The target is peptide methionine sulfoxide reductase MsrB, an enzyme that repairs oxidized methionine, and the binder is a nanobody. All structures and binding changes described here come from a computational model, not from experiment.

Target sequence: MKYTKEDLKKKLTHEQYYVTQTCGTEAPFQNEYWDNKESGIYVDILTGKPLFASIDKFDSGTGWPSFIKPIEKEIIEEKNDLSFGIKRIEVKSKSSGSHLGHLFKDGPKPTGLRYCINSAALQFIHKKDFTNKGYAKYLKLFKEASNE

Starting nanobody, numbered sequentially rather than by an antibody scheme: QVQLVESGGGLVQAGGSLRLSCAASGRTFSLKAYGWFRQAPGKEREIVGAIGGILGITYYADSVRGRVTISRDYAQNTVYLQMNSLKPEDTAVYYCAALEFFELYSDNPEKYMKYWGQGTQVTVSS

Predicted complex (target, then binder):
Amino acid sequence: MKYTKEDLKKKLTHEQYYVTQTCGTEAPFQNEYWDNKESGIYVDILTGKPLFASIDKFDSGTGWPSFIKPIEKEIIEEKNDLSFGIKRIEVKSKSSGSHLGHLFKDGPKPTGLRYCINSAALQFIHKKDFTNKGYAKYLKLFKEASNE
Amino acid sequence: QVQLVESGGGLVQAGGSLRLSCAASGRTFSLKAYGWFRQAPGKEREIVGAIGGILGITYYADSVRGRVTISRDYAQNTVYLQMNSLKPEDTAVYYCAALEFFELYSDNPEKYMKYWGQGTQVTVSS
């Protein structure tokens, strides 16, 4: 079961379509989430499937949101990308087929990985909204972050 | 739990229109997608279309594309299937189904549906 291009163009902004459907890359430091420090999860803009969590986000200095790992490995597809003689690993969402970004092995401990992701492929759900938006089961990711 | 109740079925002449409703109740806040399915006598159940995701993106099977529209009323927890230009081959029991996350690249979307209604009969006479 696949979207039609017509429906996607009606629902997605130009930038969201460019990134997710045509493998586009946003401008660094000029995207929604590169500097987001809020606690929550980043879900697939098309399907709402959780992809990354703020606890795995780090400041890479590249100007794009960067993560050490996805929430679950099974929701991500990784493909070799040898374009222009440069080896990169493309990261795609399995639930939507959307292009998300690229994977690099220059990330921090413990994974050594940097998932460099376009903000336009993501929607941020703040932790305080998890219950109301149907993401209550992901509150367990943030148990040690609670303060009174 | 979640309950889904279809309504709006009935008898209609070929070329006519009909709107089906699927009212959802219970713990519905976790549901991210709804599907309409149909089963004609002697045939396997097939998808008609779906609506889901954050943006309310719709999908329609090729056999009904251009003739149906799926919409959702979030305030009433109701999903609609508007069917136009009905044909005798659209005669079937129509089922509403729902799931927690929209699986857009599924070859078998029926497999992922967690909740099902009991169905409503649509009969299209020639």
């Amino acid at each position: 079961m696949k979207y039609t291009k017509e429906d996607l163009k009606k629902k997605l902004t130009h930038e969201q379509y460019y990134v997710t459907q045509t493998c586009g890359t946003e401008a660094p430091f000029q995207n929604e989430y590169w500097d987001n420090k809020e606690s929550g999860i980043y879900v697939d803009i098309l399907t709402g499937k959780p992809l990354f969590a703020s606890i795995d986000k780090f400041d890479s200095g590249t100007g794009w949101p960067s993560f050490i790992k996805p929430i679950e490995k099974e929701i991500i597809e990784e493909k070799n990308d040898l374009s222009f003689g440069i080896k990169r690993i493309e990261v795609k969402s399995k639930s939507s087929g959307s292009h998300l970004g690229h994977l690099f092995k220059d990330g921090p401990k413990p994974t050594g990985l940097r998932y460099c992701i376009n903000s336009a492929a993501l929607q941020f759900i703040h932790k305080k909204d998890f219950t109301n938006k149907g993401y209550a089961k992901y509150l367990k990711l943030f148990k040690e972050a609670s303060n009174e | 739990q979640v309950q889904l109740v279809e309504s709006g079925g009935g008898l209609v002449q070929a070329g006519g229109s009909l709107r089906l409703s699927c009212a959802a109740s219970g713990r519905t806040f976790s549901l991210k997608a709804y599907g309409w399915f149909r089963q004609a006598p002697g045939k396997e159940r097939e998808i008609v279309g779906a609506i889901g995701g954050i943006l309310g993106i719709t999908y329609y099977a090729d056999s009904v594309r251009g003739r149906v529209t799926i919409s959702r009323d979030y305030a009433q927890n109701t999903v609609y299937l508007q069917m136009n230009s009905l044909k005798p081959e659209d005669t079937a029991v129509y089922y509403c189904a729902a799931l927690e996350f929209f699986e857009l690249y599924s070859d078998n979307p029926e497999k992922y549906m967690k909740y099902w209604g009991q169905g409503t009969q649509v009969t299209v006479s020639s």

The site on the target takes in the N-terminal stretch from Met1 to Leu12, the segment from Val43 to Pro50, a loop bearing Ser95 and Ser96, and the region from Thr131 to Tyr138. Every edit is in the nanobody, and each mutant is made from and compared with the working design, the best so far.

Q: CDR3's Leu104 rests against the target's Tyr3, Thr47 and Ser96 and forms a backbone hydrogen bond with its Ser95. What does L104M do?

A: It is predicted to improve binding greatly and is carried into the working design. Met104 keeps those contacts and adds the target's Leu46, while the binder's Tyr105 gains contact with the target's Tyr3. The flexible, unbranched methionine probably reaches further into this partly hydrophobic patch.

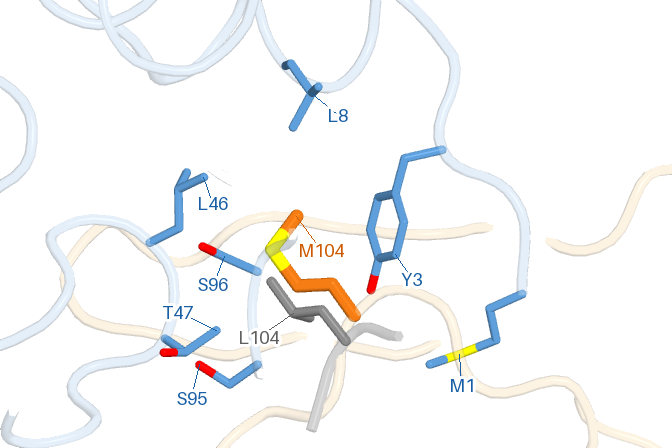
L104M beside the target's Tyr3, Leu46, Thr47 and Ser96, with the old side chain gray, the new one orange and target residues blue. Throughout, dashed lines are the polar contacts of just the one model drawn; some don't hold up in repeat predictions, and the text doesn't count them.

Q: Gly53 in CDR2 just grazes the target's Leu46 and Thr47. How does G53N fare?

A: The mutant is predicted to bind much more weakly, and no reliable bound arrangement emerges. There may be no room for a side chain, or the loop may need glycine's backbone freedom.

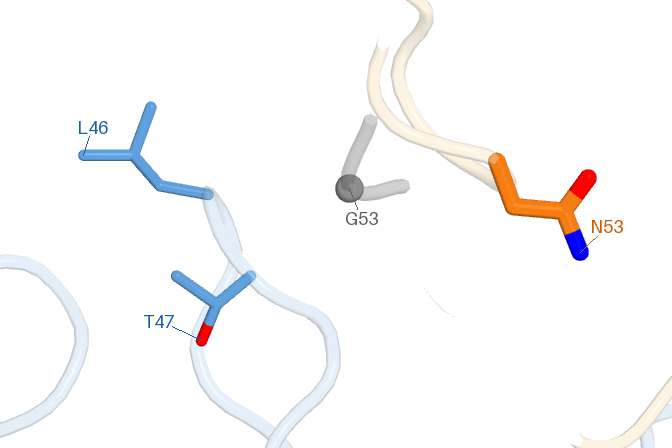
G53N, overlaid on the working design, near the target's Leu46 and Thr47.

Q: CDR2's Leu55 leans on the target's Lys11, and CDR3's Phe101 lies against its Gly48, Lys49, Pro50 and Tyr135. What comes of L55F with F101Y?

A: The pair is computed to be strongly unfavorable, leaving the binder's placement uncertain. Both edits add bulk at existing contacts and could crowd them, but their effects cannot be separated.

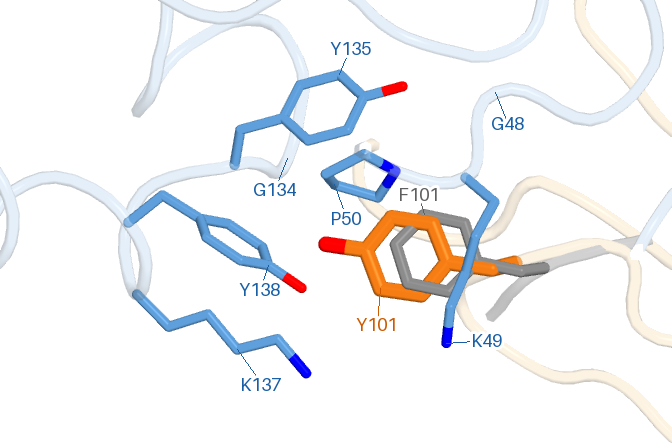
F101Y with the target's Gly48, Lys49, Pro50 and Tyr135.

Q: Ser106 in CDR3 hydrogen-bonds to the target's Met1, backbone to backbone. What is the effect of S106F?

A: It is predicted to impair binding. Phe106 keeps the bond and adds packing against the target's Met1, but the binder's Ile47 loses that same methionine. The binder's Glu100 also loses its salt bridge to the target's Lys137, and Phe101 its contact with the target's Pro50. The ring may gain its local contact by shifting the rest of the interface.

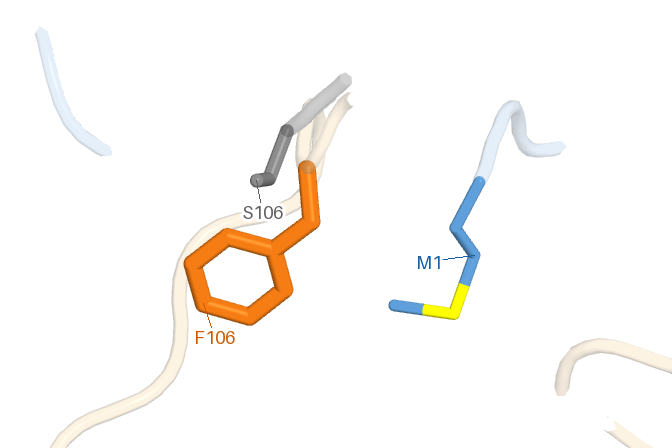
S106F next to the target's Met1.

Q: CDR1's Phe29 skims the target from Thr131 to Gly134, and CDR3's Glu103 sits against the target's Ser95. What happens with F29S and E103D?

A: Together they are predicted to be highly deleterious. Ser29 remains peripheral, and Asp103 only brushes the target's Met1, Lys94 and Ser95. The Glu100 salt bridge disappears, and the binder's Tyr105 trades the target's Tyr3 for its Gly97, suggesting that CDR3 settles differently.

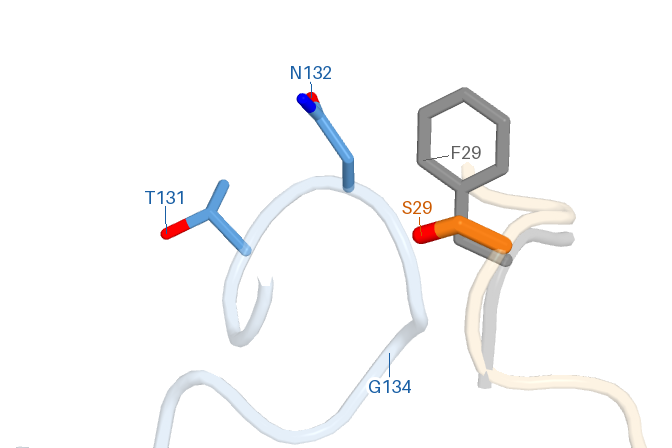
F29S near the target's Thr131, Asn132 and Gly134.

Q: What about F29S alone, replacing the ring that skims the target's Thr131 to Gly134?

A: This edit is predicted to be neutral and is not kept. Serine makes the same faint contacts, so the ring appears to contribute little. The previous loss therefore seems to involve E103D, alone or in combination.

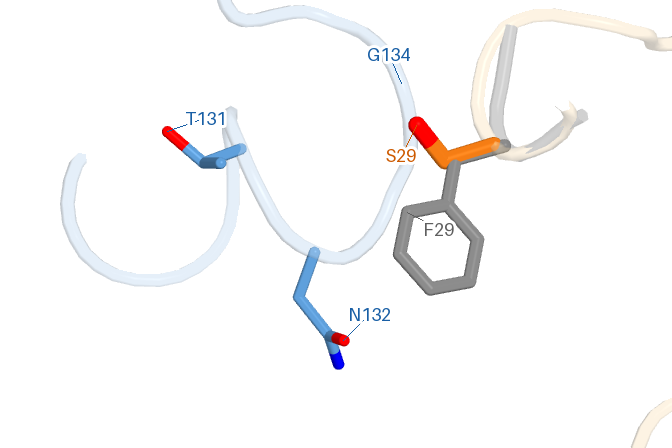
F29S alone, with the target's Thr131, Asn132 and Gly134.

Q: Gly52 in CDR2 has only a glancing contact with the target's Leu46. How does G52S compare?

A: It is predicted to impair binding severely, with no dependable model of the complex. Even a small side chain may crowd or reshape this part of the loop.

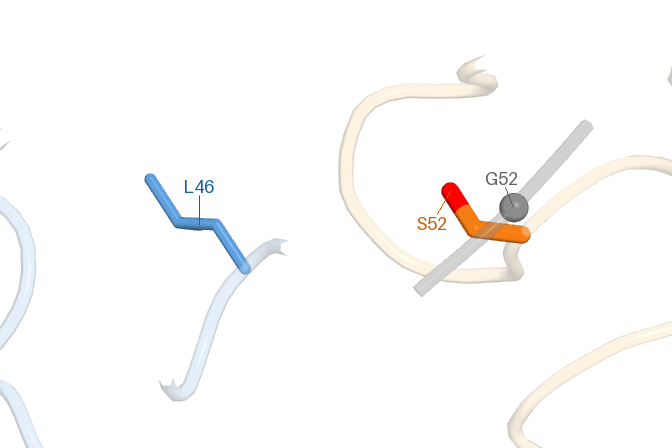
G52S beside the target's Leu46.

Q: The binder's Gly53 grazes the target's Leu46 and Thr47, Ile57 nestles against its Tyr3, Lys11 and Leu46, and Ser106 bonds to its Met1 backbone. What follows from G53S, I57V and S106N?

A: Much weaker binding is predicted, and the model cannot place the mutant with confidence. Losing Gly53 is a plausible cause, given G53N, though the shorter Val57 or larger Asn106 could also contribute.

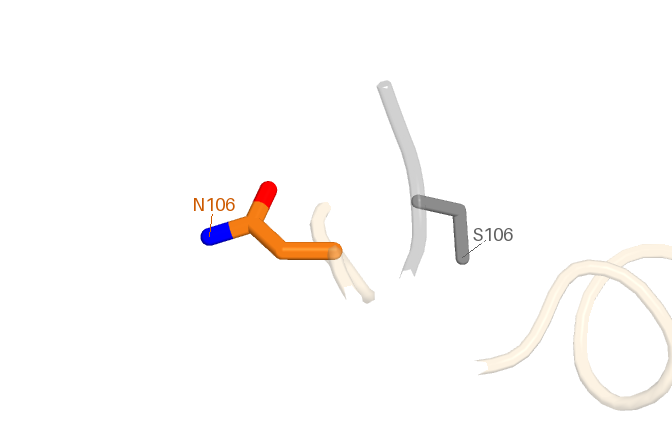
S106N overlaid on the working design, with no target residue near enough to draw.

Q: The binder's Phe101 covers the target's Gly48 to Pro50 and Tyr135, while Glu103 meets the target's Ser95. What do F101Y and E103D do together?

A: They are computed to be unfavorable. Tyr101 has no consistent contact with the target, and Asp103 makes only faint ones. Again the Glu100 salt bridge is lost and the binder's Tyr105 moves from the target's Tyr3 to its Gly97. The added hydroxyl may fit poorly where phenylalanine packed, but the wider changes also appeared in the earlier E103D mutant.

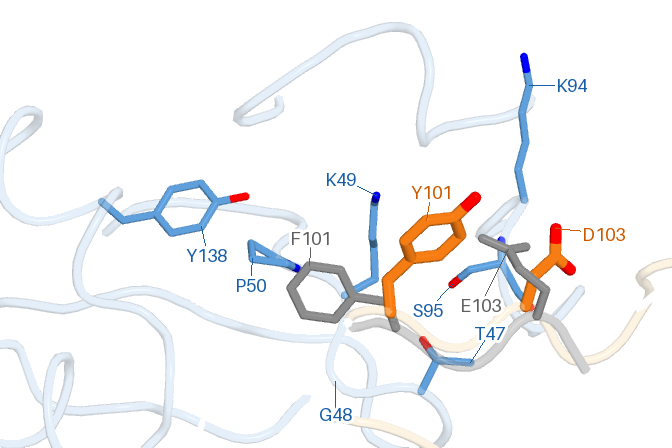
F101Y and E103D with the target's Gly48, Lys49, Pro50, Lys94 and Ser95.

Q: CDR2's Gly56 brushes the target's Lys11, CDR3's Tyr105 lies on its Tyr3 and Ser96, and Ser106 bonds to its Met1. How do G56D, Y105P and S106Y fare?

A: The trio is predicted to be strongly deleterious, and no convincing complex forms in the model. Proline removes an aromatic contact and constrains the backbone beside the bond to the target's Met1. That could be costly, but no edit is isolated.

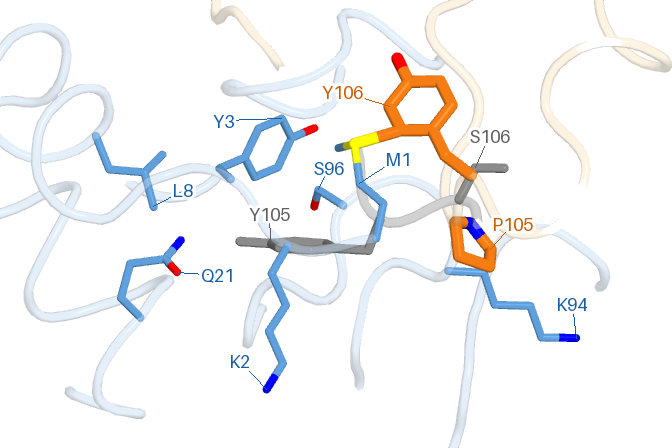
Y105P and S106Y near the target's Met1, Lys2, Tyr3 and Ser96.

Q: The binder's Leu55 rests on the target's Lys11. What does L55P bring?

A: It is predicted to bind far more weakly, with its position on the target unresolved. Leucine probably suits the hydrocarbon stretch of the lysine side chain, whereas proline has less reach and may distort CDR2.

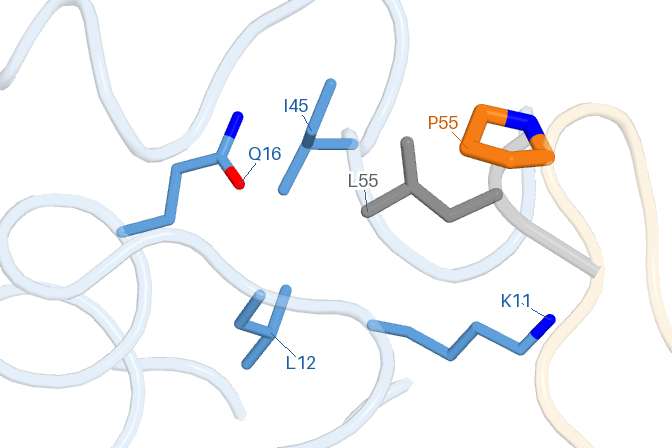
L55P, overlaid on the working design, near the target's Lys11, Leu12, Gln16 and Ile45.

Q: In CDR1, Phe29 skims the target's Thr131 to Gly134 and Ser30 grazes its Gly134, while CDR3's Glu103 contacts its Ser95. What results from F29L, S30M and E103D?

A: The combination is predicted to be beneficial, and all three edits join the working design. Leu29 packs against the target's Asn132, while Met30 and Asp103 make only light contacts. Leucine may fit this edge better, though the credit cannot be assigned. Since E103D also appeared in two unfavorable mutants, its effect may depend on the accompanying edits.

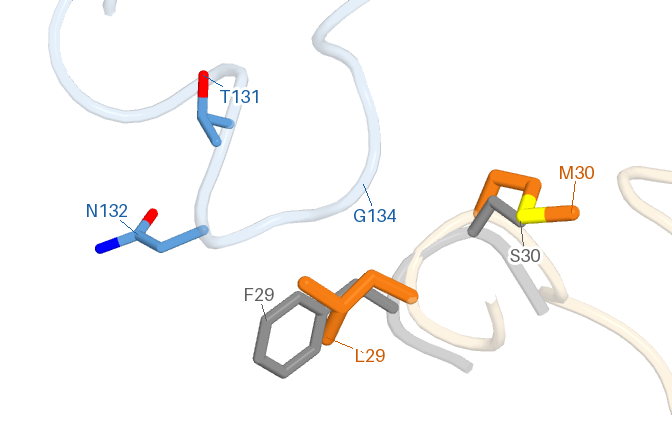
F29L and S30M beside the target's Thr131, Asn132 and Gly134.

Q: CDR2's Tyr59 spans the target's Met1, Lys2 and Tyr3, and CDR3's Asp103 brushes its Met1, Lys94 and Ser95. What is the outcome of Y59I with D103Y?

A: The pair is predicted to impair binding. Ile59 keeps the same partners, and Tyr103 hydrogen-bonds to the target's Lys49 and packs against its Ser95. The binder's Tyr105 also gains the target's Gly97. However, the binder's Ile57 loses the target's Tyr3, and Ser106 loses its bond to the target's Met1. A looser hold on the N-terminus may outweigh the gains.

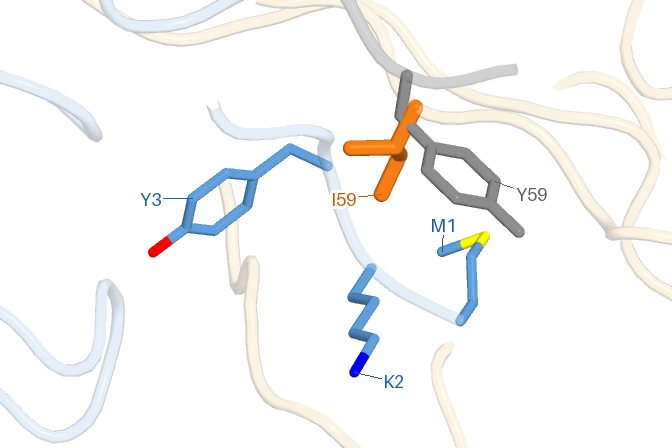
Y59I with the target's Met1, Lys2 and Tyr3.

Q: CDR1's Met30 hardly reaches the target's Gly134, and CDR3's Phe102 presses on its Met1. How do M30S and F102L perform?

A: The mutant is predicted to bind more tightly and becomes the working design, restoring the original Ser30. That serine remains marginal, Leu102 keeps the contact with the target's Met1, and the binder's Asp103 now packs against the target's Ser95. The smaller leucine may let CDR3 settle more closely, although neither edit is tested alone.

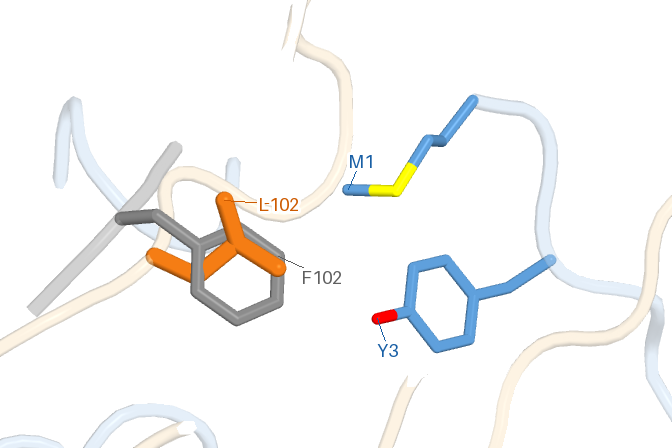
F102L next to the target's Met1 and Tyr3.

Q: In this working design, CDR1's Leu29 only lightly touches the target's Thr131 to Gly134. What does L29Q do?

A: It is computed to be highly unfavorable. The binder docks differently, and Gln29 holds no lasting target contact. Polarity alone is an unlikely explanation, since serine was tolerated here earlier, and the contacts do not account for so large a loss.

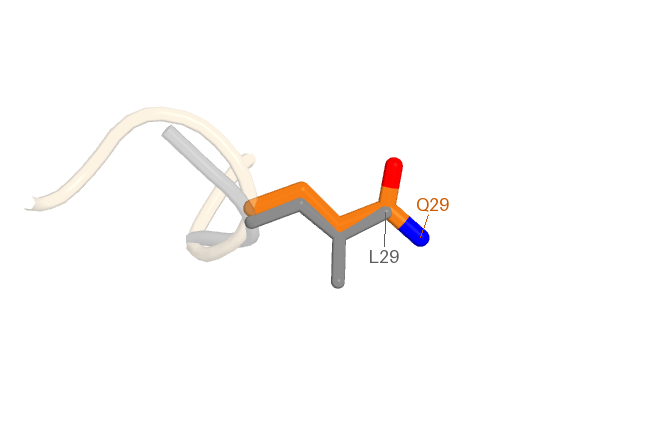
L29Q with the two designs superimposed and no target residue near enough to draw.

Q: CDR2's Thr58 grazes the target's Tyr3 and Asp7, CDR3's Tyr105 rests on its Ser96, and Ser106 bonds to its Met1. What comes of T58V, Y105R and S106Y?

A: They are predicted to impair binding greatly, and no trustworthy placement is found. A bulky ring at binder position 106 is suspect, given S106F, but the other edits may share responsibility.

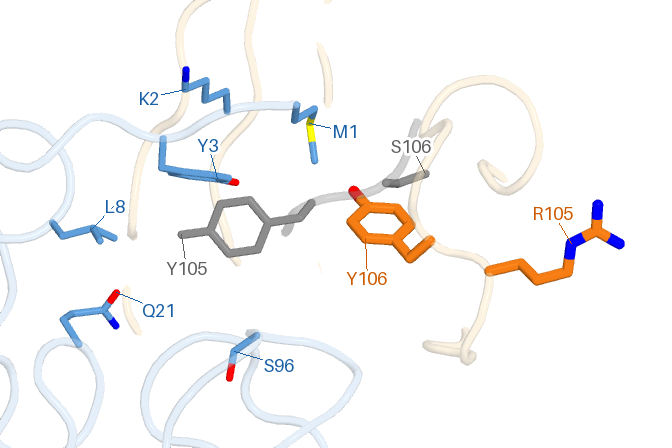
Y105R and S106Y, overlaid on the working design, near the target's Met1, Tyr3 and Ser96.

Q: The binder's Ser30 grazes the target's Gly134, Leu102 contacts its Met1, and Asp103 meets its Ser95. What happens with S30P, L102M and D103E?

A: The set is predicted to be strongly deleterious, despite several new contacts. Pro30 packs against the target's Lys133, and Glu103 stays on its Ser95. Met102 shifts to the target's Tyr3 and Thr47, forming a backbone hydrogen bond with the latter, and the binder's Ile54 forms another with the target's Leu46. Both Met102 and the binder's Ile47 are now off the target's Met1, which may explain part of the loss.

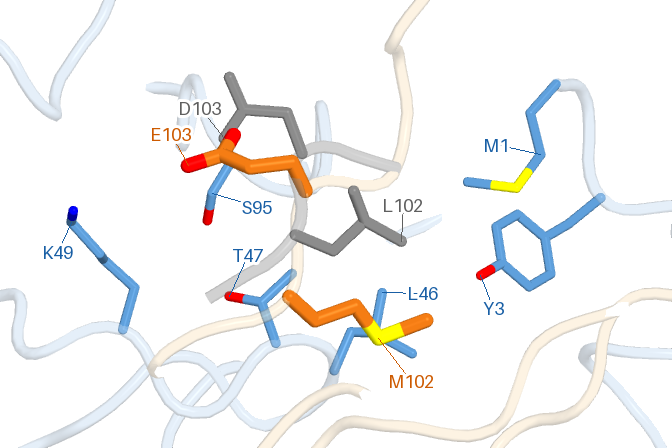
L102M and D103E among the target's Met1, Tyr3, Thr47 and Ser95.

The best design overall carries F29L, F102L, E103D and L104M. It is predicted to bind much more tightly than the starting nanobody, with a confidently modelled interface.

Final sequence: QVQLVESGGGLVQAGGSLRLSCAASGRTLSLKAYGWFRQAPGKEREIVGAIGGILGITYYADSVRGRVTISRDYAQNTVYLQMNSLKPEDTAVYYCAALEFLDMYSDNPEKYMKYWGQGTQVTVSS

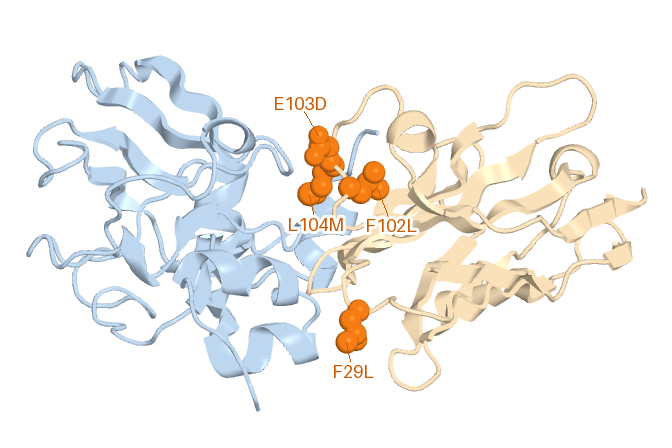
The final complex, with the target pale blue, the binder pale orange and side chains that differ from the start as orange spheres.

The predictions favor a binder that encloses the target's Met1 with nonpolar and aromatic side chains, here Ile47, Tyr59, Leu102 and Pro109, while a small Ser106 makes a backbone bond to it. They favor flexible, hydrophobic Met104 against the target's Tyr3, Leu46, Thr47 and Ser96, the only gain traced to a single edit. In CDR2, aliphatic Ile54, Leu55 and Ile57 cover the patch around the target's Lys11 and Val43 to Leu46, and Gly52 and Gly53 are best left as glycine.

The favored design also sets the ring of Phe101 against the target's Gly48 to Pro50 and Tyr135. Its charged residues find polar partners: Glu100 pairs with the target's Lys137, framework Arg65 pairs with its Asp7, and Lys32 bonds to the backbone of its Lys133.

The predictions argue against proline at binder position 55, glutamine at 29, a bulky ring at 106 and, less certainly, tyrosine at 101. They also disfavor edits that gain local contacts while loosening the hold on the target's Met1 or breaking the salt bridge to its Lys137.